Nanobody substitutions against a Bacillota MarR family regulator

The target is a MarR family transcriptional regulator from Bacillota.

Target sequence: MNTELIKGADTISMFCRLNINMKKDLPIRSSEMGLLILINQSDKLVTPVIAADFFKVKKPMITAMVSNLIRQGYIDKIPSQEDKRSFSLHLTEKASQLVEDTFSEYMKTLELLRNKLGDLDFGKLIALLEKSNSILLEEKSNG

Starting nanobody, numbered sequentially along the chain: QVQLQESGGGLVQAGGSLRLSCAASGNTRYIHSMGWYRQAPGKEREFVAAITRKGATEYADSVKGRFTISRDNAKNTVYLQMNSLKPEDTAVYYCASGSGSYWGQGTQVTVSS

Predicted starting complex, target first:
Amino acid sequence: MNTELIKGADTISMFCRLNINMKKDLPIRSSEMGLLILINQSDKLVTPVIAADFFKVKKPMITAMVSNLIRQGYIDKIPSQEDKRSFSLHLTEKASQLVEDTFSEYMKTLELLRNKLGDLDFGKLIALLEKSNSILLEEKSNG
Amino acid sequence: QVQLQESGGGLVQAGGSLRLSCAASGNTRYIHSMGWYRQAPGKEREFVAAITRKGATEYADSVKGRFTISRDNAKNTVYLQMNSLKPEDTAVYYCASGSGSYWGQGTQVTVSS
């Protein structure tokens, strides 16, 4: 039967659970953390339109996330002078600290994997995940 | 605790240039972005330029192509190079961190015709 697929499903589930344990005690939802990380790492100013495109979600979902993060003191808006309805999203010091603390833990985990797997195997793992993500994203676009 | 200190303001003739500096001191590790705002007498404070830690920049339309914001992370200092200055650029220029949690005292820029 599909023993290989069953092993794959179990393996992926275990990997995700192990990564979730490294995210426990966050004061915000994982999706909200993802938005803070995007803002922190972007080499472009992030607007709600850019965020919605990056996450492949509708703009109202990003607007709700932004409203929650503003209320909790993690994000502020800087209005565009050209279009007052256009805002860039900026991290507060509180959010920057949270992102840097959380990012440091993720980097430790990735470094452990790279050290134990070796550079070659770690690189293959990341490349296959990127390829898998592209396939899944393309399937959603064709649905 | 973050303190911001502006310098570089002054009097300059139209068409001239000035370079403003904003030195940040204190616990600056978590400042994601810094920027410049200005306020002319009798007017509301307006956005001029901002730069993030990663180097992303935004400019007000009125200064695009004339002003350049830059950042020296090792010195915790942000610069505003103001070229082709016009009398309408006359204002007090304020440095601000992030979303405006910290502000400098302001530096006067006066552009004479």
């Amino acid at each position: 039967m599909n023993t290989e697929l069953i092993k794959g499903a179990d393996t992926i589930s275990m990997f995700c659970r192990l990564n979730i344990n490294m995210k426990k005690d966050l004061p915000i939802r994982s999706s909200e953390m993802g938005l803070l990380i995007l803002i922190n790492q972007s080499d472009k100013l992030v607007t709600p339109v850019i965020a919605a495109d990056f996450f492949k979600v509708k703009k109202p979902m990003i607007t709700a996330m932004v409203s929650n993060l503003i209320r909790q003191g993690y994000i502020d808006k800087i209005p565009s002078q050209e279009d007052k309805r256009s805002f860039s999203l900026h991290l507060t010091e509180k959010a920057s600290q949270l992102v840097e603390d959380t990012f440091s833990e993720y980097m430790k985990t990735l470094e452990l994997l790279r050290n134990k797997l070796g550079d070659l195997d770690f690189g293959k793992l990341i490349a296959l995940l990127e390829k898998s993500n592209s396939i899944l994203l393309e399937e959603k676009s064709n649905g | 605790q973050v303190q911001l200190q502006e310098s570089g303001g002054g009097l300059v003739q139209a068409g001239g240039s000035l370079r403003l500096s904003c030195a940040a001191s204190g616990n600056t590790r978590y400042i994601h972005s810094m920027g410049w705002y200005r306020q002319a007498p009798g007017k509301e404070r307006e956005f001029v330029a901002a730069i993030t830690r990663k180097g992303a920049t935004e400019y007000a339309d009125s200064v695009k192509g004339r002003f350049t914001i830059s950042r020296d992370n090792a010195k915790n200092t942000v610069y505003l190079q103001m070229n082709s200055l016009k009398p309408e650029d006359t204002a007090v220029y304020y440095c601000a961190s992030g979303s405006g949690s910290y502000w400098g005292q302001g530096t006067q820029v006066t552009v004479s015709s």

All structures and binding outcomes here came from computational prediction, not from measurement.

Trial 1. Changing the starting nanobody's glutamate 58 to proline in CDR2 and serine 101 to lysine in CDR3 was expected to hurt greatly. In the parent, Glu58 lay against target Leu45 and hydrogen-bonded to target Ser88, while Ser101 hydrogen-bonded to target Glu93. The variant could not be placed reliably. Proline may have distorted the local backbone, but the two effects could not be separated.

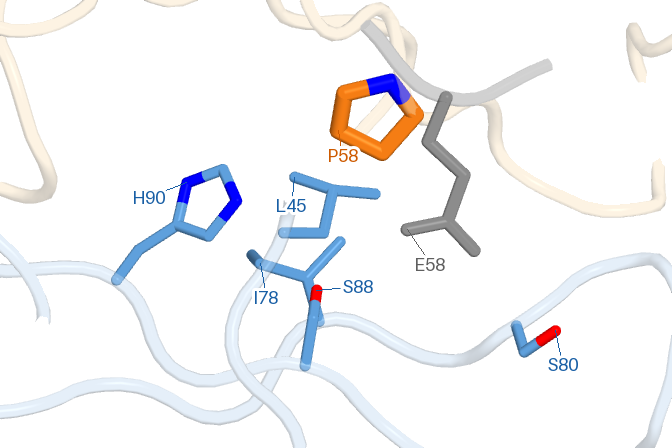
Glutamate 58 to proline near target Leu45, Ser88 and His90, with the old side chain gray, the new one orange and target residues blue. Throughout, dashed lines are the polar contacts of just the one model drawn; some don't hold up in repeat predictions, and the text doesn't count them.

Trial 2. Tyrosine 30 to phenylalanine in CDR1, with glycine 98 to serine in CDR3, left predicted binding about the same. Phe30 kept the tyrosine's packing against target Glu93, Ser96, Gln97 and Glu100 and its backbone hydrogen bond to Ser96, suggesting that the hydroxyl mattered little. Where the glycine had grazed target Ile78, Ser98 bonded to the backbone of target Leu91. The parent was kept.

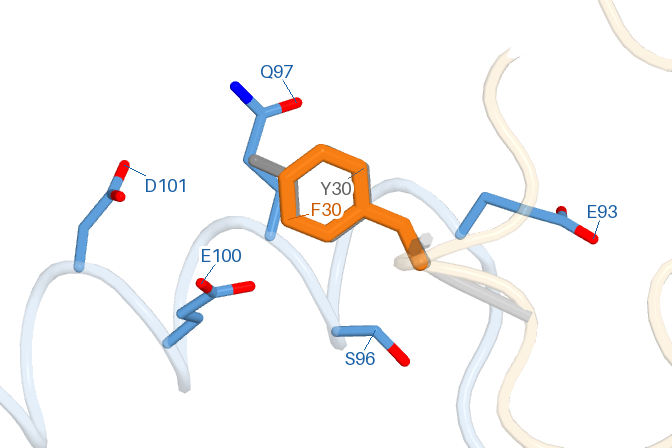
Tyrosine 30 to phenylalanine beside target Glu93, Ser96, Gln97 and Glu100.

Trial 3. With arginine 29 to tyrosine in CDR1 and serine 99 to tyrosine in CDR3, the nanobody underperformed badly in silico. Arg29 had formed a salt bridge with target Glu100, and Ser99 had sat lightly against target Asp76 and Thr92. No dependable complex emerged. Losing the charge pair or forcing a ring into the serine's space could each have been responsible.

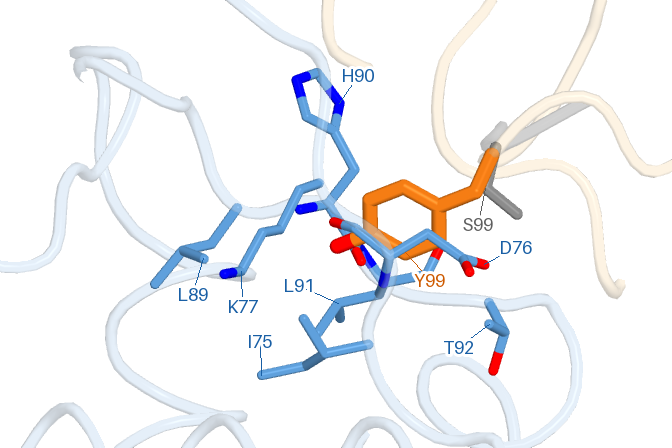
Serine 99 to tyrosine, overlaid on the parent's pose, near target Asp76, His90 and Thr92.

Trial 4. Tyrosine 30 to phenylalanine, now paired with threonine 52 to aspartate in CDR2, came out far behind in the prediction. The model found no convincing placement. Since Phe30 had been tolerated in trial 2, suspicion fell on Asp52. The threonine had only brushed target Leu45 and His90, and a charge may have been costly in that partly nonpolar setting.

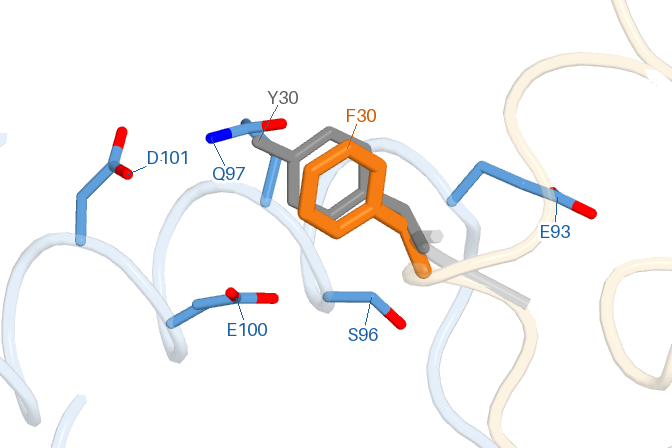
Tyrosine 30 to phenylalanine, with target Glu93, Ser96, Gln97 and Glu100.

Trial 5. Two CDR2 substitutions, arginine 53 to tyrosine and glutamate 58 to leucine, gave a variant predicted to bind much more weakly. Arg53 had made marginal contact with target Asn40 and Ser96, and Glu58 had engaged target Leu45 and Ser88. Both replacements exchanged a charge for a more hydrophobic group, but the binding arrangement was too uncertain to show which fitted poorly.

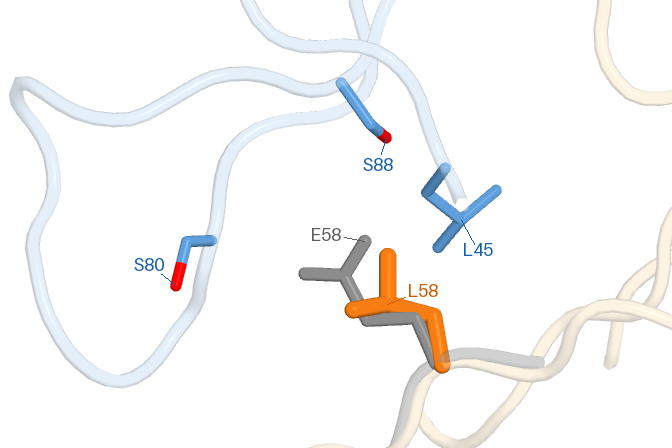
Glutamate 58 to leucine, overlaid on the parent's pose, near target Leu45, Ser80 and Ser88.

Trial 6. Changing tyrosine 30 to glycine and histidine 32 to glycine, both in CDR1, was expected to make a far weaker binder. Tyr30 had covered the target helix from Glu93 to Glu100, while His32 had packed against target Leu91 and hydrogen-bonded to the backbones of Ile39 and Leu91. The variant had no trustworthy fit, probably because it lost both rings and gained a floppier loop.

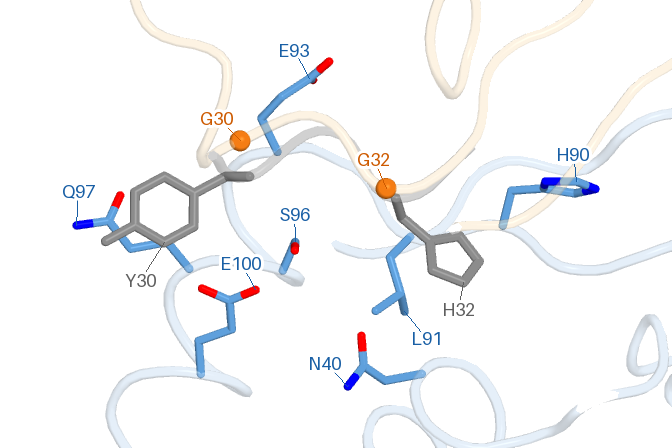
Tyrosine 30 to glycine and histidine 32 to glycine, overlaid on the parent's pose, near target Leu91, Glu93, Ser96 and Glu100.

Trial 7. Isoleucine 31 to arginine in CDR1, together with threonine 57 to valine in CDR2, underperformed by a wide margin in silico. Ile31 had only skimmed target Glu93, and Thr57 had skimmed target Leu45. Although arginine could in principle pair with that glutamate, no reliable complex formed in the model. Such faint original contacts did not explain the loss.

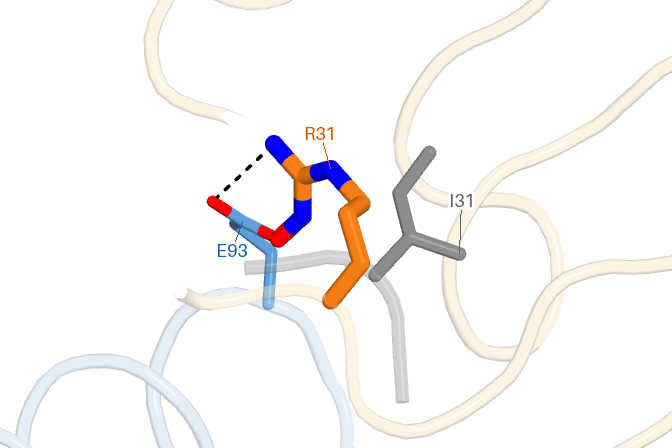
Isoleucine 31 to arginine beside target Glu93.

Trial 8. The prediction put glutamate 58 to lysine in CDR2, with serine 101 to asparagine in CDR3, far behind the parent. The first substitution reversed a charge beside target Leu45 and Ser88, and the second enlarged the hydrogen-bonding partner of target Glu93. With the variant's placement unresolved, neither could be singled out.

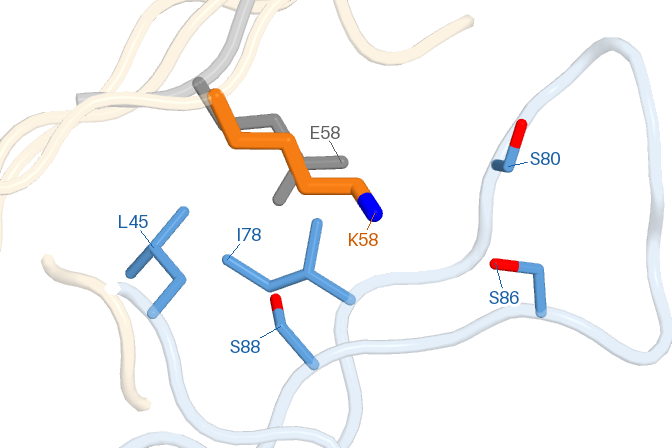
Glutamate 58 to lysine near target Leu45, Ile78 and Ser88.

Trial 9. Serine 33 to threonine in CDR1 and serine 101 to lysine in CDR3 yielded a nanobody predicted to bind more tightly, and it became the parent. Thr33 preserved the hydrogen bond to target His90 and added packing against it, plausibly through the extra methyl group. Lys101 gave up the serine's bond to target Glu93 and made only glancing contact, though its charge complemented that residue. Elsewhere, the binder's Ile31 settled against Glu93, Glu58 bonded to the target's Gln81 backbone, and the Ser99 backbone bonded to target Asp76, while His32 lost its bond to target Ile39. The gain belonged to the pair, but the tolerance of Lys101 pointed to proline as the likelier problem in trial 1.

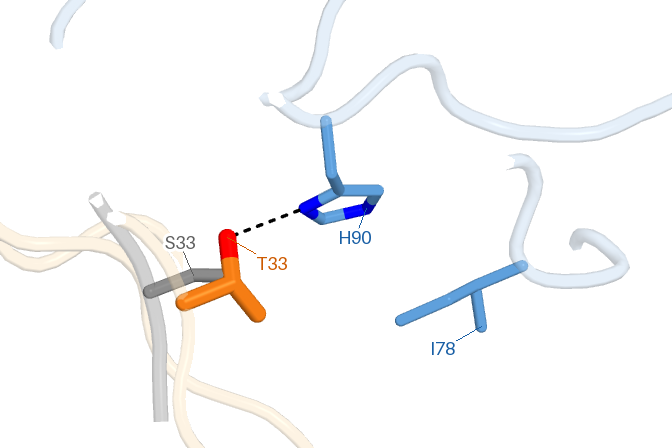
Serine 33 to threonine beside target Ile78 and His90.

Trial 10. Alanine 56 to glycine and tyrosine 59 to asparagine, both in CDR2, were together expected to hurt. Ala56 had rested on Lys44 and Leu45 in a target loop, which glycine hardly reached, and Asn59 lost the tyrosine's faint contact with target Gln81. The binder's Ser99 also lost its backbone bond to target Asp76. New contacts, from binder His32 to target Asn40 and binder Ser97 to target Glu93, apparently did not compensate.

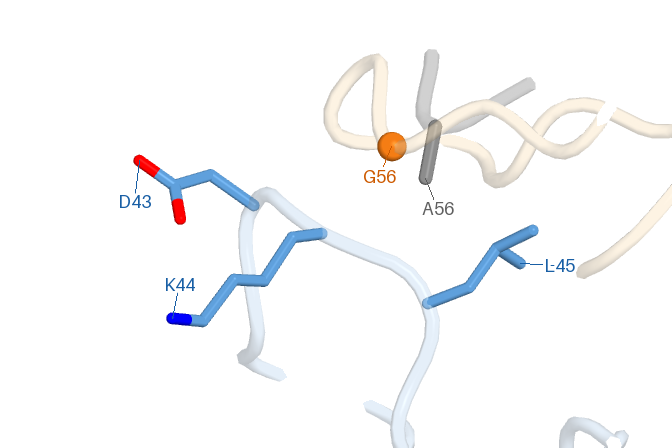
Alanine 56 to glycine beside target Asp43, Lys44 and Leu45.

Trial 11. Predicted binding was essentially unchanged by arginine 53 to histidine in CDR2 with tyrosine 102 to aspartate in CDR3, so the parent stayed. His53 packed against target Asn40 and hydrogen-bonded to its side chain and backbone, where arginine had made little contact. However, Asp102 replaced a lightly touching ring with a negative charge near target Glu93. A gain and a repulsion may have cancelled.

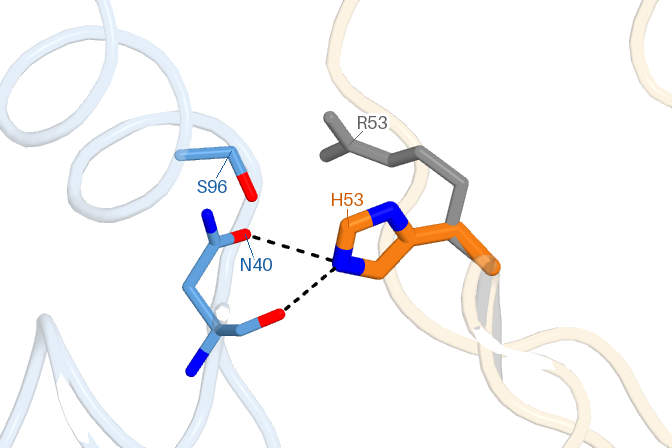
Arginine 53 to histidine near target Asn40 and Ser96.

Trial 12. Lysine 54 to glutamine in CDR2, plus tyrosine 102 to serine in CDR3, came out level with the parent in the prediction and was not carried forward. Lys54 had lain along target Gln41 and Ser42, whereas glutamine kept only Ser42. Ser102 lost the tyrosine's slight contact with target Glu93. Neither the charge at 54 nor the ring at 102 appeared essential.

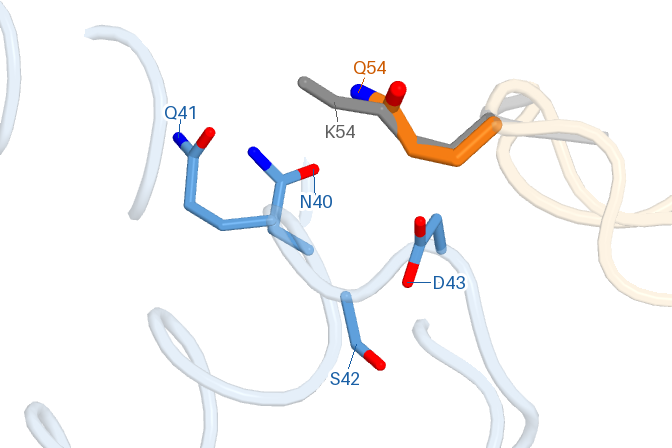
Lysine 54 to glutamine near target Gln41, Ser42 and Asp43.

Trial 13. Tyrosine 30 to phenylalanine in CDR1 with tyrosine 59 to serine in CDR2 made no appreciable difference in silico, and the parent remained. Phe30 again reproduced the tyrosine's contacts along the target helix, and Ser59 grazed target Gln81 just as the larger ring had. This tolerance at 59 made Gly56 the likelier cause of the loss in trial 10, though asparagine itself was never tested alone.

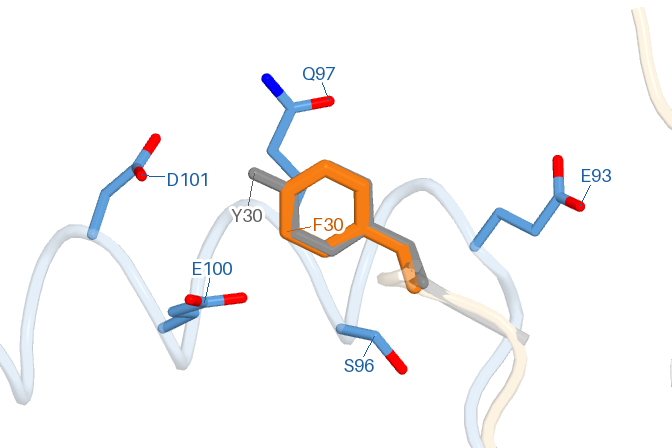
Tyrosine 30 to phenylalanine against target Glu93, Ser96, Gln97 and Glu100.

Trial 14. A weaker binder was expected from alanine 56 to proline in CDR2 combined with tyrosine 102 to phenylalanine in CDR3. Pro56 extended the alanine's packing on target Lys44 and Leu45 to Asp43, and Phe102 sat more closely against target Glu93 than tyrosine had. These added contacts did not explain the outcome. Proline may have strained CDR2, which, alongside the glycine result, would suggest that alanine suited the local backbone best.

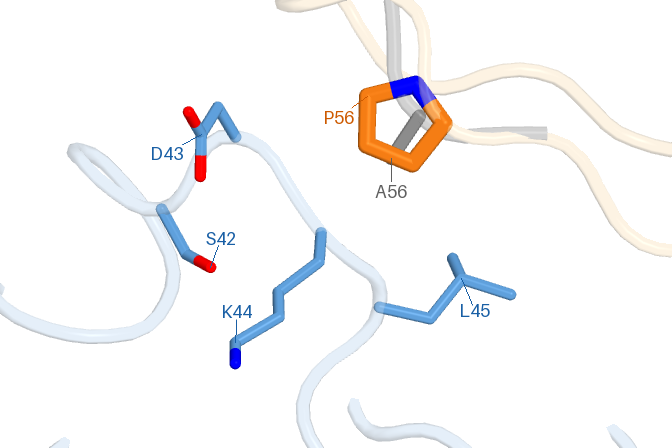
Alanine 56 to proline beside target Asp43, Lys44 and Leu45.

Trial 15. Glutamate 58 to threonine in CDR2 with glycine 98 to serine in CDR3 outperformed the parent in silico and replaced it. Thr58 gave up the glutamate's packing on target Leu45 and Gln81 and its bond to the Gln81 backbone, only brushing Leu45 and Ile78. Ser98 lightly touched target Asp76, Ile78, His90 and Leu91, where glycine had approached only Asp76. The new firm contacts arose elsewhere: binder Arg53 bonded to target Asn40, Lys54 packed against target Asp43, and Ser97 bonded to target Glu93, although Ile31 drew away from Glu93. The pair may have let the loops seat better. Ser98 had brought no gain in trial 2, but that involved a different parent and partner, so the credit remained shared.

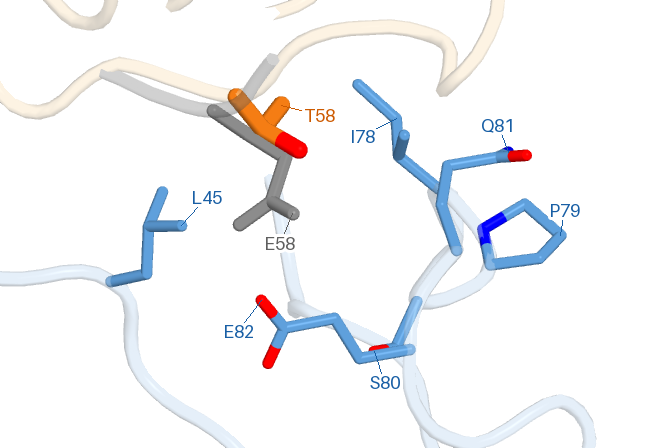
Glutamate 58 to threonine near target Leu45, Ile78 and Gln81.

Trial 16. Two CDR1 substitutions, tyrosine 30 to asparagine and histidine 32 to tyrosine, were predicted to weaken binding sharply. Asn30 kept the backbone bond to target Ser96 and added a bond to Gln97, but no longer packed against Ser96 or Glu100. Tyr32 retained the histidine's contacts with target Ile39 and Leu91 and added packing on Ile39 and His90. Meanwhile, binder Ser98 gained a bond to the Leu91 backbone, Arg53 lost its bond to Ser96, and Lys101 lost its packing on Glu93. Reduced helix coverage at 30 was a plausible cause, though the larger ring at 32 may also have shifted the fit.

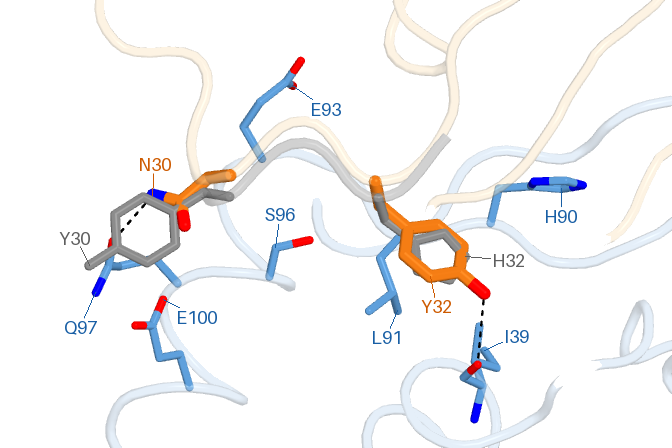
Tyrosine 30 to asparagine and histidine 32 to tyrosine near target Ile39, His90, Leu91, Ser96 and Gln97.

Trial 17. Tyrosine 30 to aspartate in CDR1, with the reversion of serine 98 to glycine in CDR3, came out well behind in the prediction, by a large margin. The variant had no credible placement. Aspartate removed the ring and brought a negative charge toward target Glu93 and Glu100, while glycine removed the serine's light contacts around target His90. Because earlier parents had accommodated Gly98, Asp30 was the likelier cause.

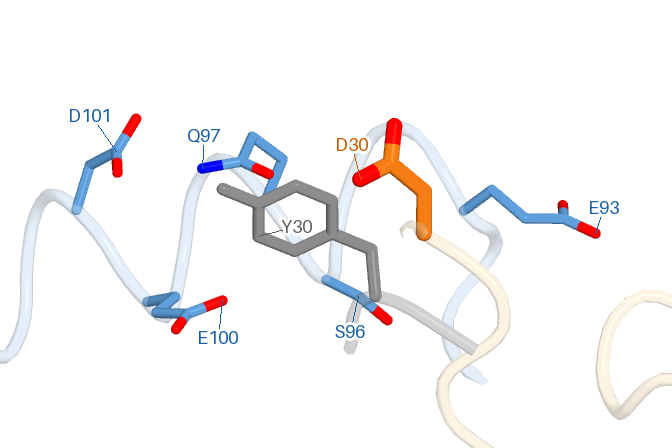
Tyrosine 30 to aspartate near target Glu93, Ser96, Gln97 and Glu100.

The best design overall came from trial 15 and carried Thr33, Thr58, Ser98 and Lys101. It was predicted to bind much more tightly than the starting nanobody, with moderate confidence in the modelled interface.

Final sequence: QVQLQESGGGLVQAGGSLRLSCAASGNTRYIHTMGWYRQAPGKEREFVAAITRKGATTYADSVKGRFTISRDNAKNTVYLQMNSLKPEDTAVYYCASSSGKYWGQGTQVTVSS

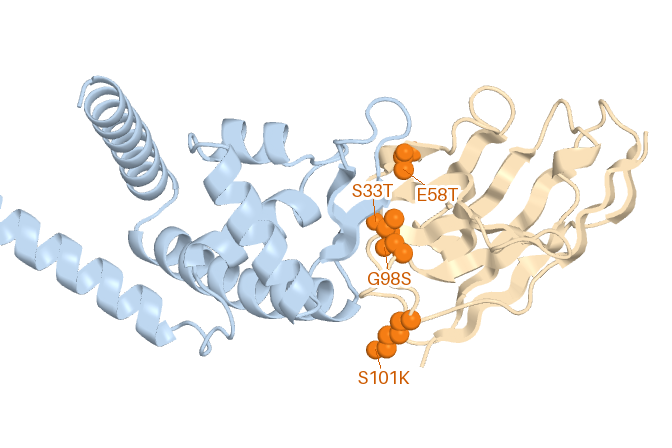
The final complex, with the target pale blue, the binder pale orange and side chains that differ from the start as orange spheres.

The predictions favored a binder anchored through CDR1. Position 30 did best with an aromatic ring, tyrosine or phenylalanine, across the target's Glu93 to Glu100 helix, with Arg29 pairing with Glu100 beside it. His32 supplied a compact polar ring at target Ile39 and Leu91, and Thr33 offered both a hydroxyl and a methyl group to target His90.

In CDR2, the favored design had a hydrogen-bonding side chain at 53 for target Asn40, a long polar one at 54 along target Gln41 to Asp43, alanine at 56 against target Lys44 and Leu45, and a small neutral threonine at 58. In CDR3, serines at 97 to 99 and Lys101 faced the region around target Asp76 and Glu93. The framework added Phe47 against target Ile78 and a salt bridge from Lys64 to target Glu82, while positions 59 and 102 tolerated serine.

The predictions argued against small or acidic residues at 30, aspartate at 52, glycine or proline at 56, and proline, leucine or lysine at 58. Each was tested only alongside another substitution, so these warnings remain inferences.